Interviewer: A cysteine sits amid the mostly helical site on our target, a DUF982 domain-containing protein from Pseudaminobacter manganicus.

The target is: MNRLQFFSSVRVSRGSGHPVEDIENVAEALAFLREWPVGRRGPVYRCAFNCCSAAMAMQMTAEEARKSFTGFARITGLLVDSGTPPLPVGREAKPGTLAH

The starting 82-residue minibinder is: MSDDEREERMLRLKLTRLALKFFEAYDDGKSLKEVKRQSDRALRRVSRRGGDQYEKLIKEFLEAMEELAEEAEEDEEREEDR

This is the structural model for those sequences.
Amino acid sequence: MNRLQFFSSVRVSRGSGHPVEDIENVAEALAFLREWPVGRRGPVYRCAFNCCSAAMAMQMTAEEARKSFTGFARITGLLVDSGTPPLPVGREAKPGTLAH
Amino acid sequence: MSDDEREERMLRLKLTRLALKFFEAYDDGKSLKEVKRQSDRALRRVSRRGGDQYEKLIKEFLEAMEELAEEAEEDEEREEDR
């Protein structure tokens, strides 16, 4: 077992019309980040990528990488089922109608 | 590995951990401005040792996180109360 598993998966969606993806380890988080549009790769993206890369190099833990990826996903509006409010804006706690 | 490469790797890791502190504070609902202030001090100490491109990335990250904190405060004030 060498993929640095997350304690809990991070559920994300790339946008309307895209399926929900469960990101369960550091390698999957990096794969998701590598598919992220080049024009949207700002400093938040690059820092999350560096945190995940450090975890792959055994310089940070898988949980530290999960926290950075979760933060990136929340900031960019990708989280589907967050247990923590990402921003203090109105939110749908109900399934189906997430307006972000 | 040369001494310069080892120091750069250690510097890069320190800067990455600063960014992680912002991600963690954001998750915890803590004040991002206080985290930024502490990070600026640490970043300034680290920048004196070289690492310009990674330092620039962290500075840009801190600025982006500060913008998000302002937007969050603005959205709270705009709650539907009209």

How do they meet?

Designer: Binder helices 1 and 3 flank that cysteine, target C47, covering a hydrophobic patch bordered by target R46, K67 and R74. All structures and binding effects here are computed, not measured. Each mutant is compared with the parent, the best binder so far.

Interviewer: Does D27L gain or lose affinity?

Designer: It gains predicted affinity and becomes the parent. On helix 1, D27 forms a salt bridge with target R74. Leucine instead packs against target K67, T70, G71 and R74. Long charged side chains have nonpolar stems, and covering those apparently outweighs the ion pair.

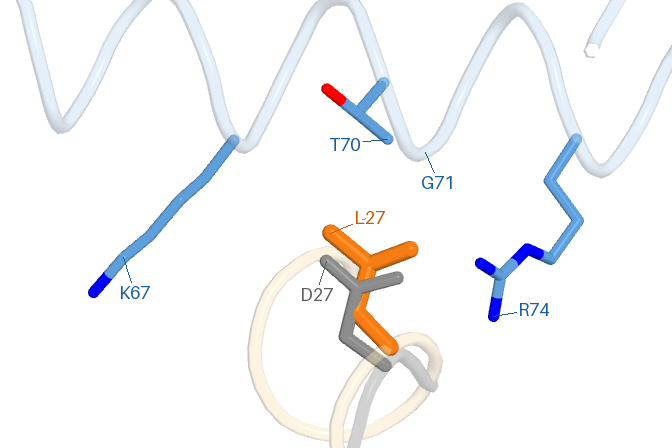
D27L beside target K67, T70, G71 and R74, with the old side chain gray, the new orange and target residues blue. Dashes in these pictures mark polar contacts in a single prediction; a bond that most other predictions lack is treated as absent in the text.

Interviewer: Should I expect A19I to leave binding intact or change it?

Designer: Expect a change for the worse. Either helix 1 residue touches target C47, but with isoleucine, binder F23 loses target A48. Despite gains nearby, the branched side chain may crowd a tight spot.

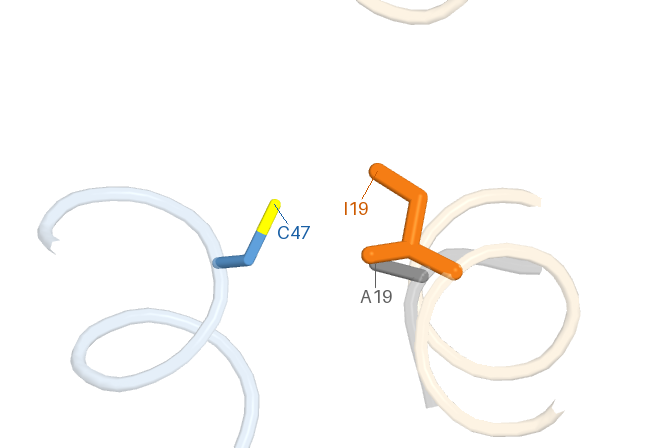
A19I beside target C47.

Interviewer: Would L27D+E80R count as affinity maturation?

Designer: No, predicted affinity erodes. Position 80 on helix 3 makes no lasting contact either way. Aspartate regains the bridge to target R74 but surrenders leucine's broader packing, consistent with the earlier comparison.

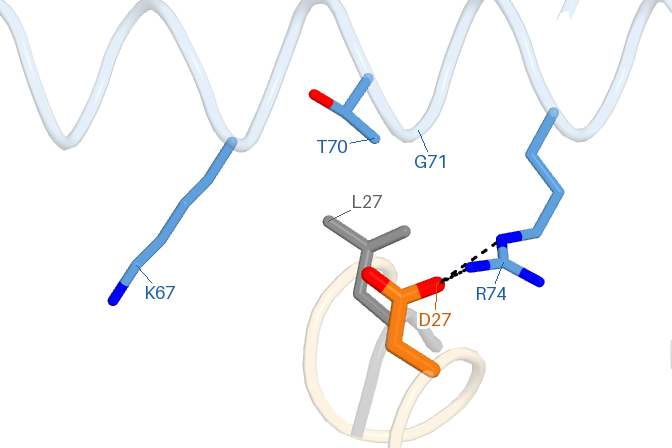
L27D beside target K67, T70, G71 and R74.

Interviewer: Is L57H+A64F worth pursuing?

Designer: Yes, it is predicted to bind better and becomes the parent. On helix 3, histidine gives up L57's contacts with target P43, R46 and C47. Meanwhile, where A64 only grazes target V44, phenylalanine covers target P43, V44 and C47. The ring plausibly compensates, though neither mutation is tested alone.

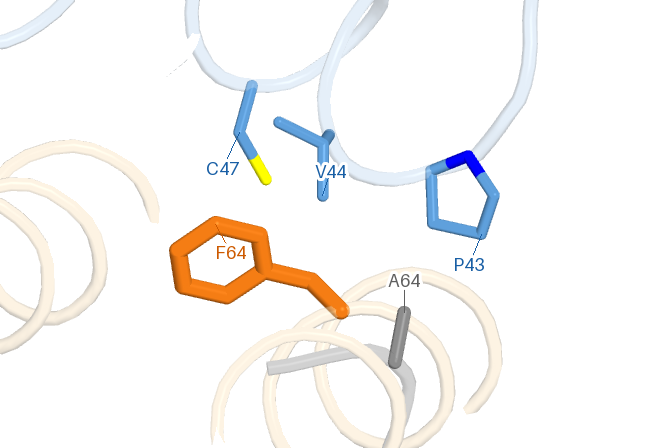
A64F beside target P43, V44 and C47, with the old binder overlaid on the new pose.

Interviewer: How does L13E+F64M affect the thermodynamic favourability of binding?

Designer: It falls sharply in the prediction. L13 on helix 1 rests against target Q59 and M60, whereas glutamate finds no stable partner. Methionine keeps target P43 and V44 but misses C47. Either loss of nonpolar contact could be responsible.

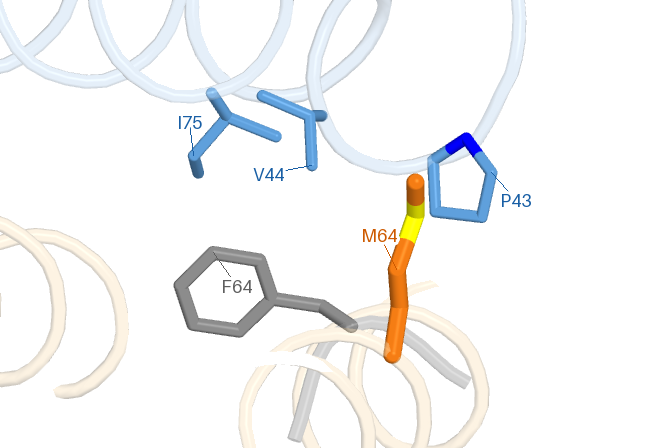
F64M with target P43, V44 and I75, the old binder overlaid on the new pose.

Interviewer: Does L68V gain or lose affinity?

Designer: It loses predicted affinity. L68 on helix 3 touches target I75, and valine, one carbon shorter, seems unable to reach it.

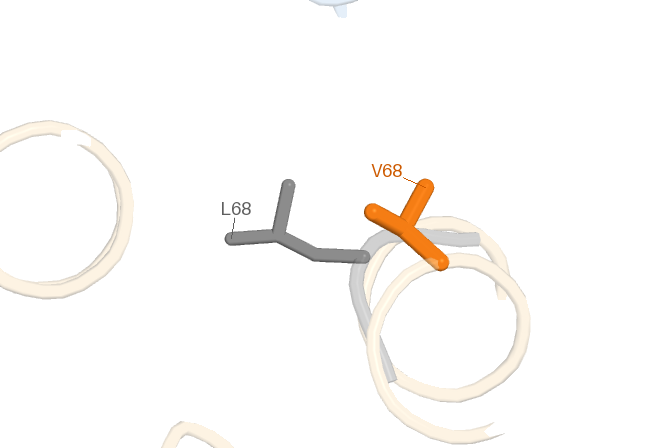
L68V, with the old binder overlaid on the new pose and no target residue near enough to draw.

Interviewer: Should L13F+F23W+L27I+E67M preserve binding or change it?

Designer: Expect a large change for the worse. In the parent, these positions all touch the target, with F23 nestled among target V44, C47, A48, S68 and G71. Tryptophan might overfill that space, but the mutant has no reliable modelled placement, so its contacts cannot identify a cause.

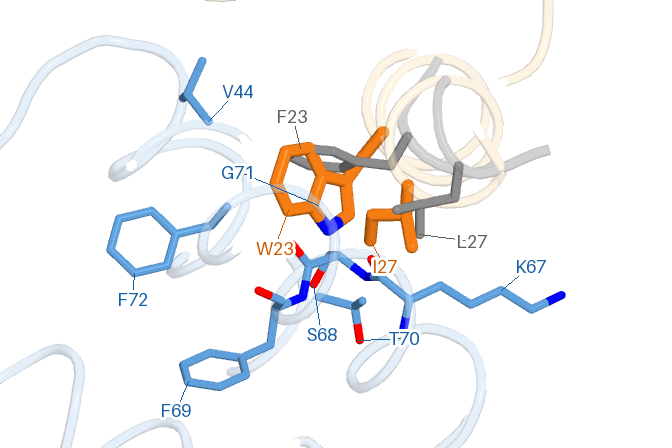
F23W and L27I overlaid on the parent's pose, near target V44, K67, S68, T70 and G71.

Interviewer: Would T16N mature affinity?

Designer: No, predicted affinity erodes badly. T16 on helix 1 fits against target N50 and C51. Asparagine hydrogen-bonds to the backbone of target N50 and touches target M60, but leaves C51, while binder L20, F23 and L27 each lose contact. The new bond probably cannot repay the disturbed packing.

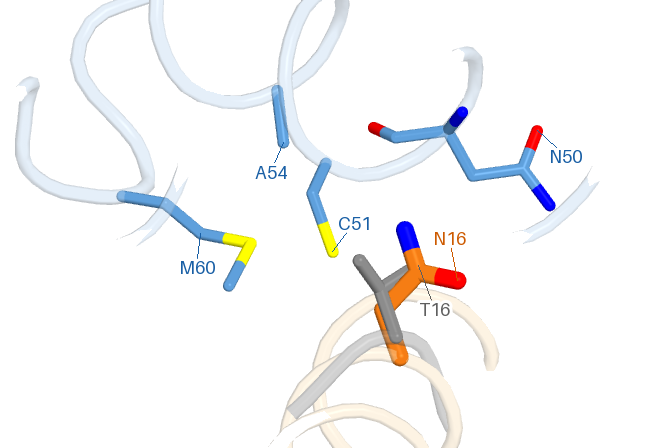
T16N beside target N50, C51, A54 and M60.

Interviewer: Is E67Q+L68R worth pursuing?

Designer: No, it is predicted to bind worse. These helix 3 positions lose their holds on target V44 and I75, respectively. The binder shifts, and its F64 leaves target C47. Arginine's charge may be a poor match for the hydrophobic patch.

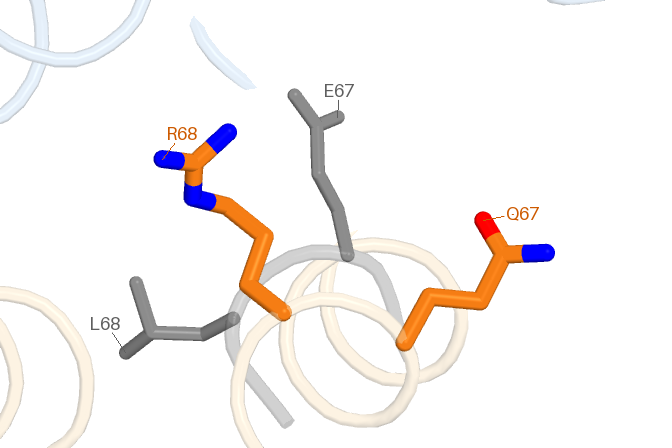
E67Q and L68R, with the old binder overlaid on the new pose and no target residue near enough to draw.

Interviewer: How does D75E affect the favourability of binding?

Designer: The computed favourability drops steeply. D75 on helix 3 pairs with target R74, while glutamate merely brushes target I75. The binder moves, losing contacts with target P43 and R46 too. In this parent, the longer acid seems to misplace its charge.

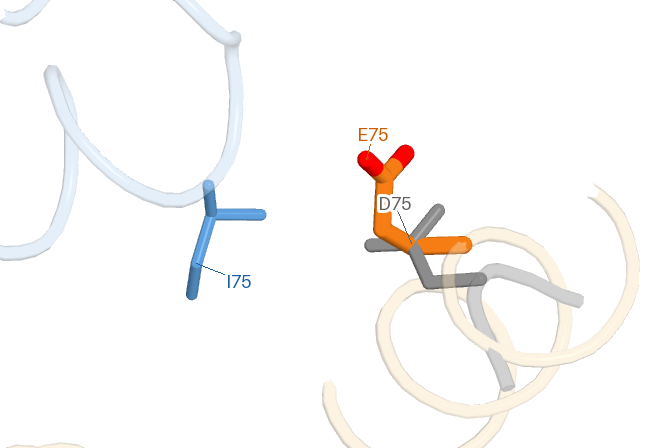
D75E beside target I75, with the old binder overlaid on the new pose.

Interviewer: Does L68M+D75Y gain or lose affinity?

Designer: It loses predicted affinity. Methionine trades target I75 for P43, V44 and C47. Tyrosine lies against target R74, I75 and G77 but cannot form a salt bridge. The pose shifts and helix 1 sheds some contacts, which may outweigh the added packing.

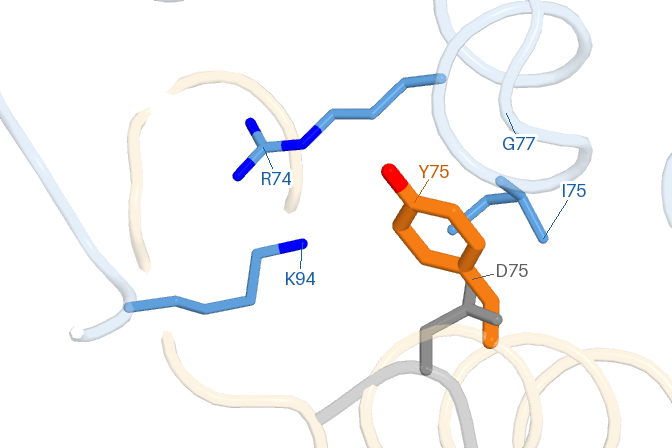
D75Y near target R74, I75 and G77, with the old binder overlaid on the new pose.

Interviewer: Should D3P+R12Q+T16N+D75E leave binding intact or change it?

Designer: Expect it to become much worse. Positions 3 and 12 on helix 1 have no persistent contacts before or after. N16 exchanges target N50 for M60, E75 misses the bridge to target R74, and the binder shifts. Those two mutations each hurt this parent alone, making them the likely causes.

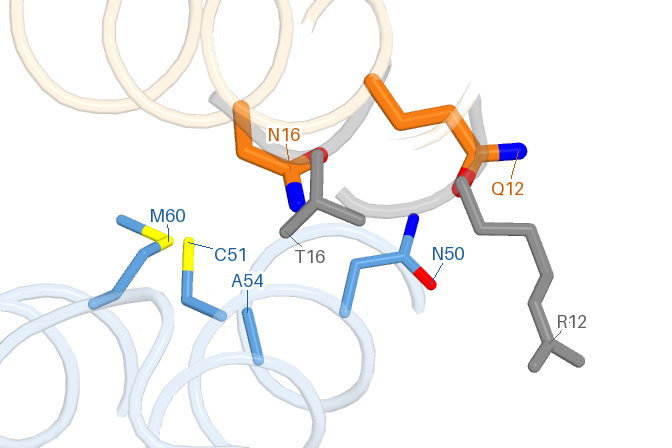
T16N and R12Q near target N50, C51, A54 and M60.

Interviewer: Would Y26W+E67F be affinity-maturing?

Designer: No, predicted affinity declines. On helix 1, tryptophan keeps tyrosine's contacts with target R74 and I75 and adds G71. Phenylalanine extends position 67's reach from target V44 to P43 and I75. Yet binder F23 loses target A48, so the bulky rings may unsettle the central fit.

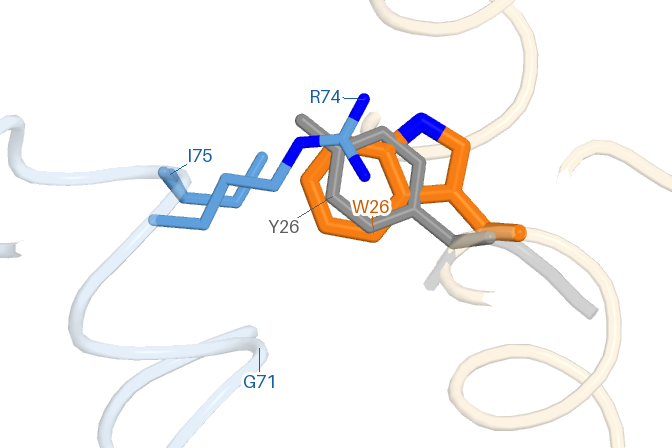
Y26W beside target G71, R74 and I75.

Interviewer: Is R12Q+E60D+E67I+D75E worth pursuing?

Designer: Yes, it is predicted to bind far better and becomes the parent. On helix 3, E60 simply touches target R46, whereas D60 forms a salt bridge with it and meets target P43. I67 adds target P43 to V44, suiting that nonpolar surface, and Q12 grazes target N50. Here E75 keeps the bridge to target R74, so glutamate's effect apparently depends on its surroundings. No single mutation can take the credit.

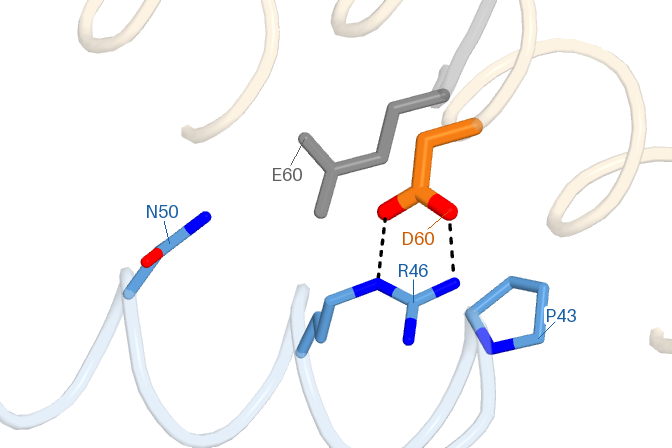
E60D near target P43, R46 and N50.

Interviewer: How does Q53R+L68I affect the favourability of binding?

Designer: Predicted favourability rises, making this the parent. Position 53 on helix 3 has no lasting contact with either side chain, and isoleucine touches target I75 just as leucine does. The contacts don't explain the gain.

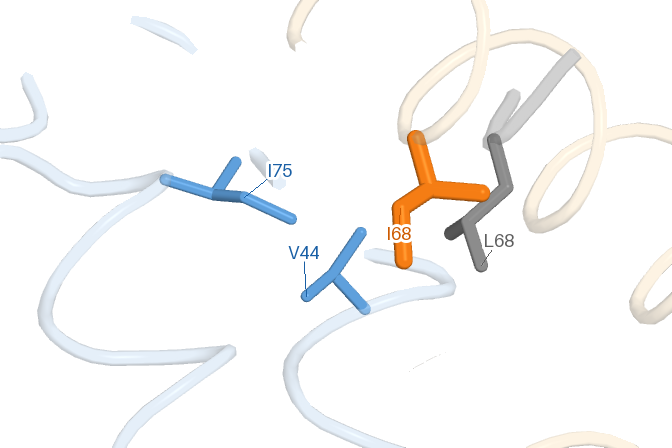
L68I beside target V44 and I75.

Interviewer: Does T16S+L20I+D60W+E71L gain or lose affinity?

Designer: It loses predicted affinity, so the parent stays. Serine, lacking threonine's methyl, only skims target N50, C51 and M60. I20 keeps target E64 but trades M60 for C51 and K67. Tryptophan covers target P43, R46 and C47 and hydrogen-bonds to the P43 backbone, yet forfeits the salt bridge. Position 71 touches target I75 either way. The lost bridge and looser fit at 16 are both plausible causes.

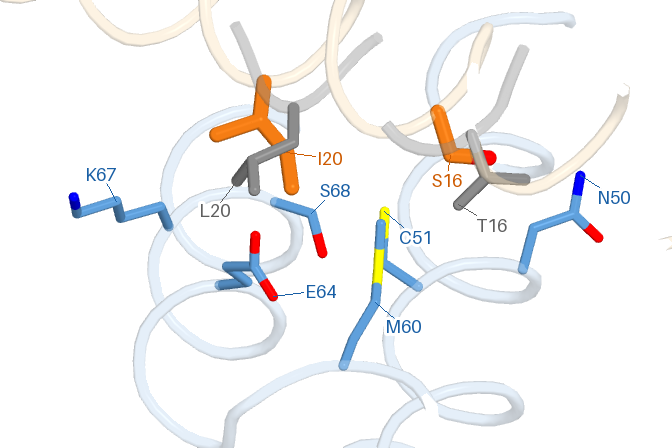
L20I and T16S near target N50, C51, M60, E64, K67 and S68.

Interviewer: Which design is best overall?

Designer: The one carrying R12Q+D27L+Q53R+L57H+E60D+A64F+E67I+L68I+D75E. It has a confidently modelled interface and is predicted to bind far better than the starting design.

Its sequence is: MSDDEREERMLQLKLTRLALKFFEAYLDGKSLKEVKRQSDRALRRVSRRGGDRYEKHIKDFLEFMEIIAEEAEEEEEREEDR

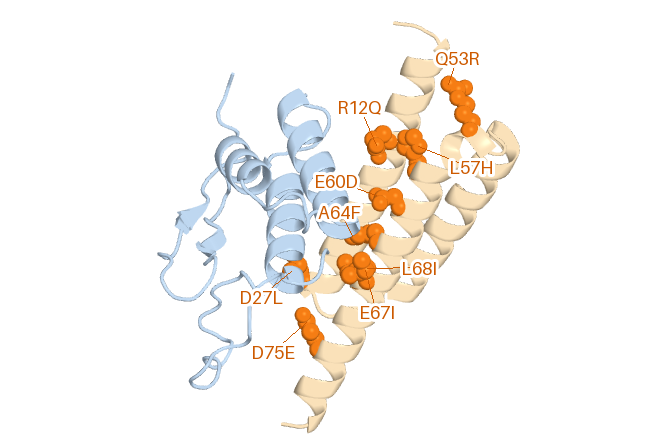
The final complex, with the target pale blue, the binder pale orange and side chains that differ from the start as orange spheres.

Interviewer: What does this target want from a binder?

Designer: The predictions favor closely fitted nonpolar side chains with charged partners at the edges. On binder helix 1, that means F23 in the central patch, small A19 against target C47, T16 against target N50 and C51, and L27 across target K67, T70 and G71. Binder L13, L20 and Y26 extend the packing, while R17 bonds to target Q59's backbone and E24 pairs with target K67.

On helix 3, the favored designs place F64 and I67 over target P43 and V44, with leucine or isoleucine at 68 reaching target I75. Acids at binder 60 and 75 pair with target R46 and R74, provided their length suits the pose. Support for positions 60, 64 and 67 comes only from combined mutations.

The predictions argue against isoleucine at binder 19, asparagine at 16, aspartate at 27 and valine at 68. They also caution against adding bulk or hydrogen bonds that disturb the existing packing.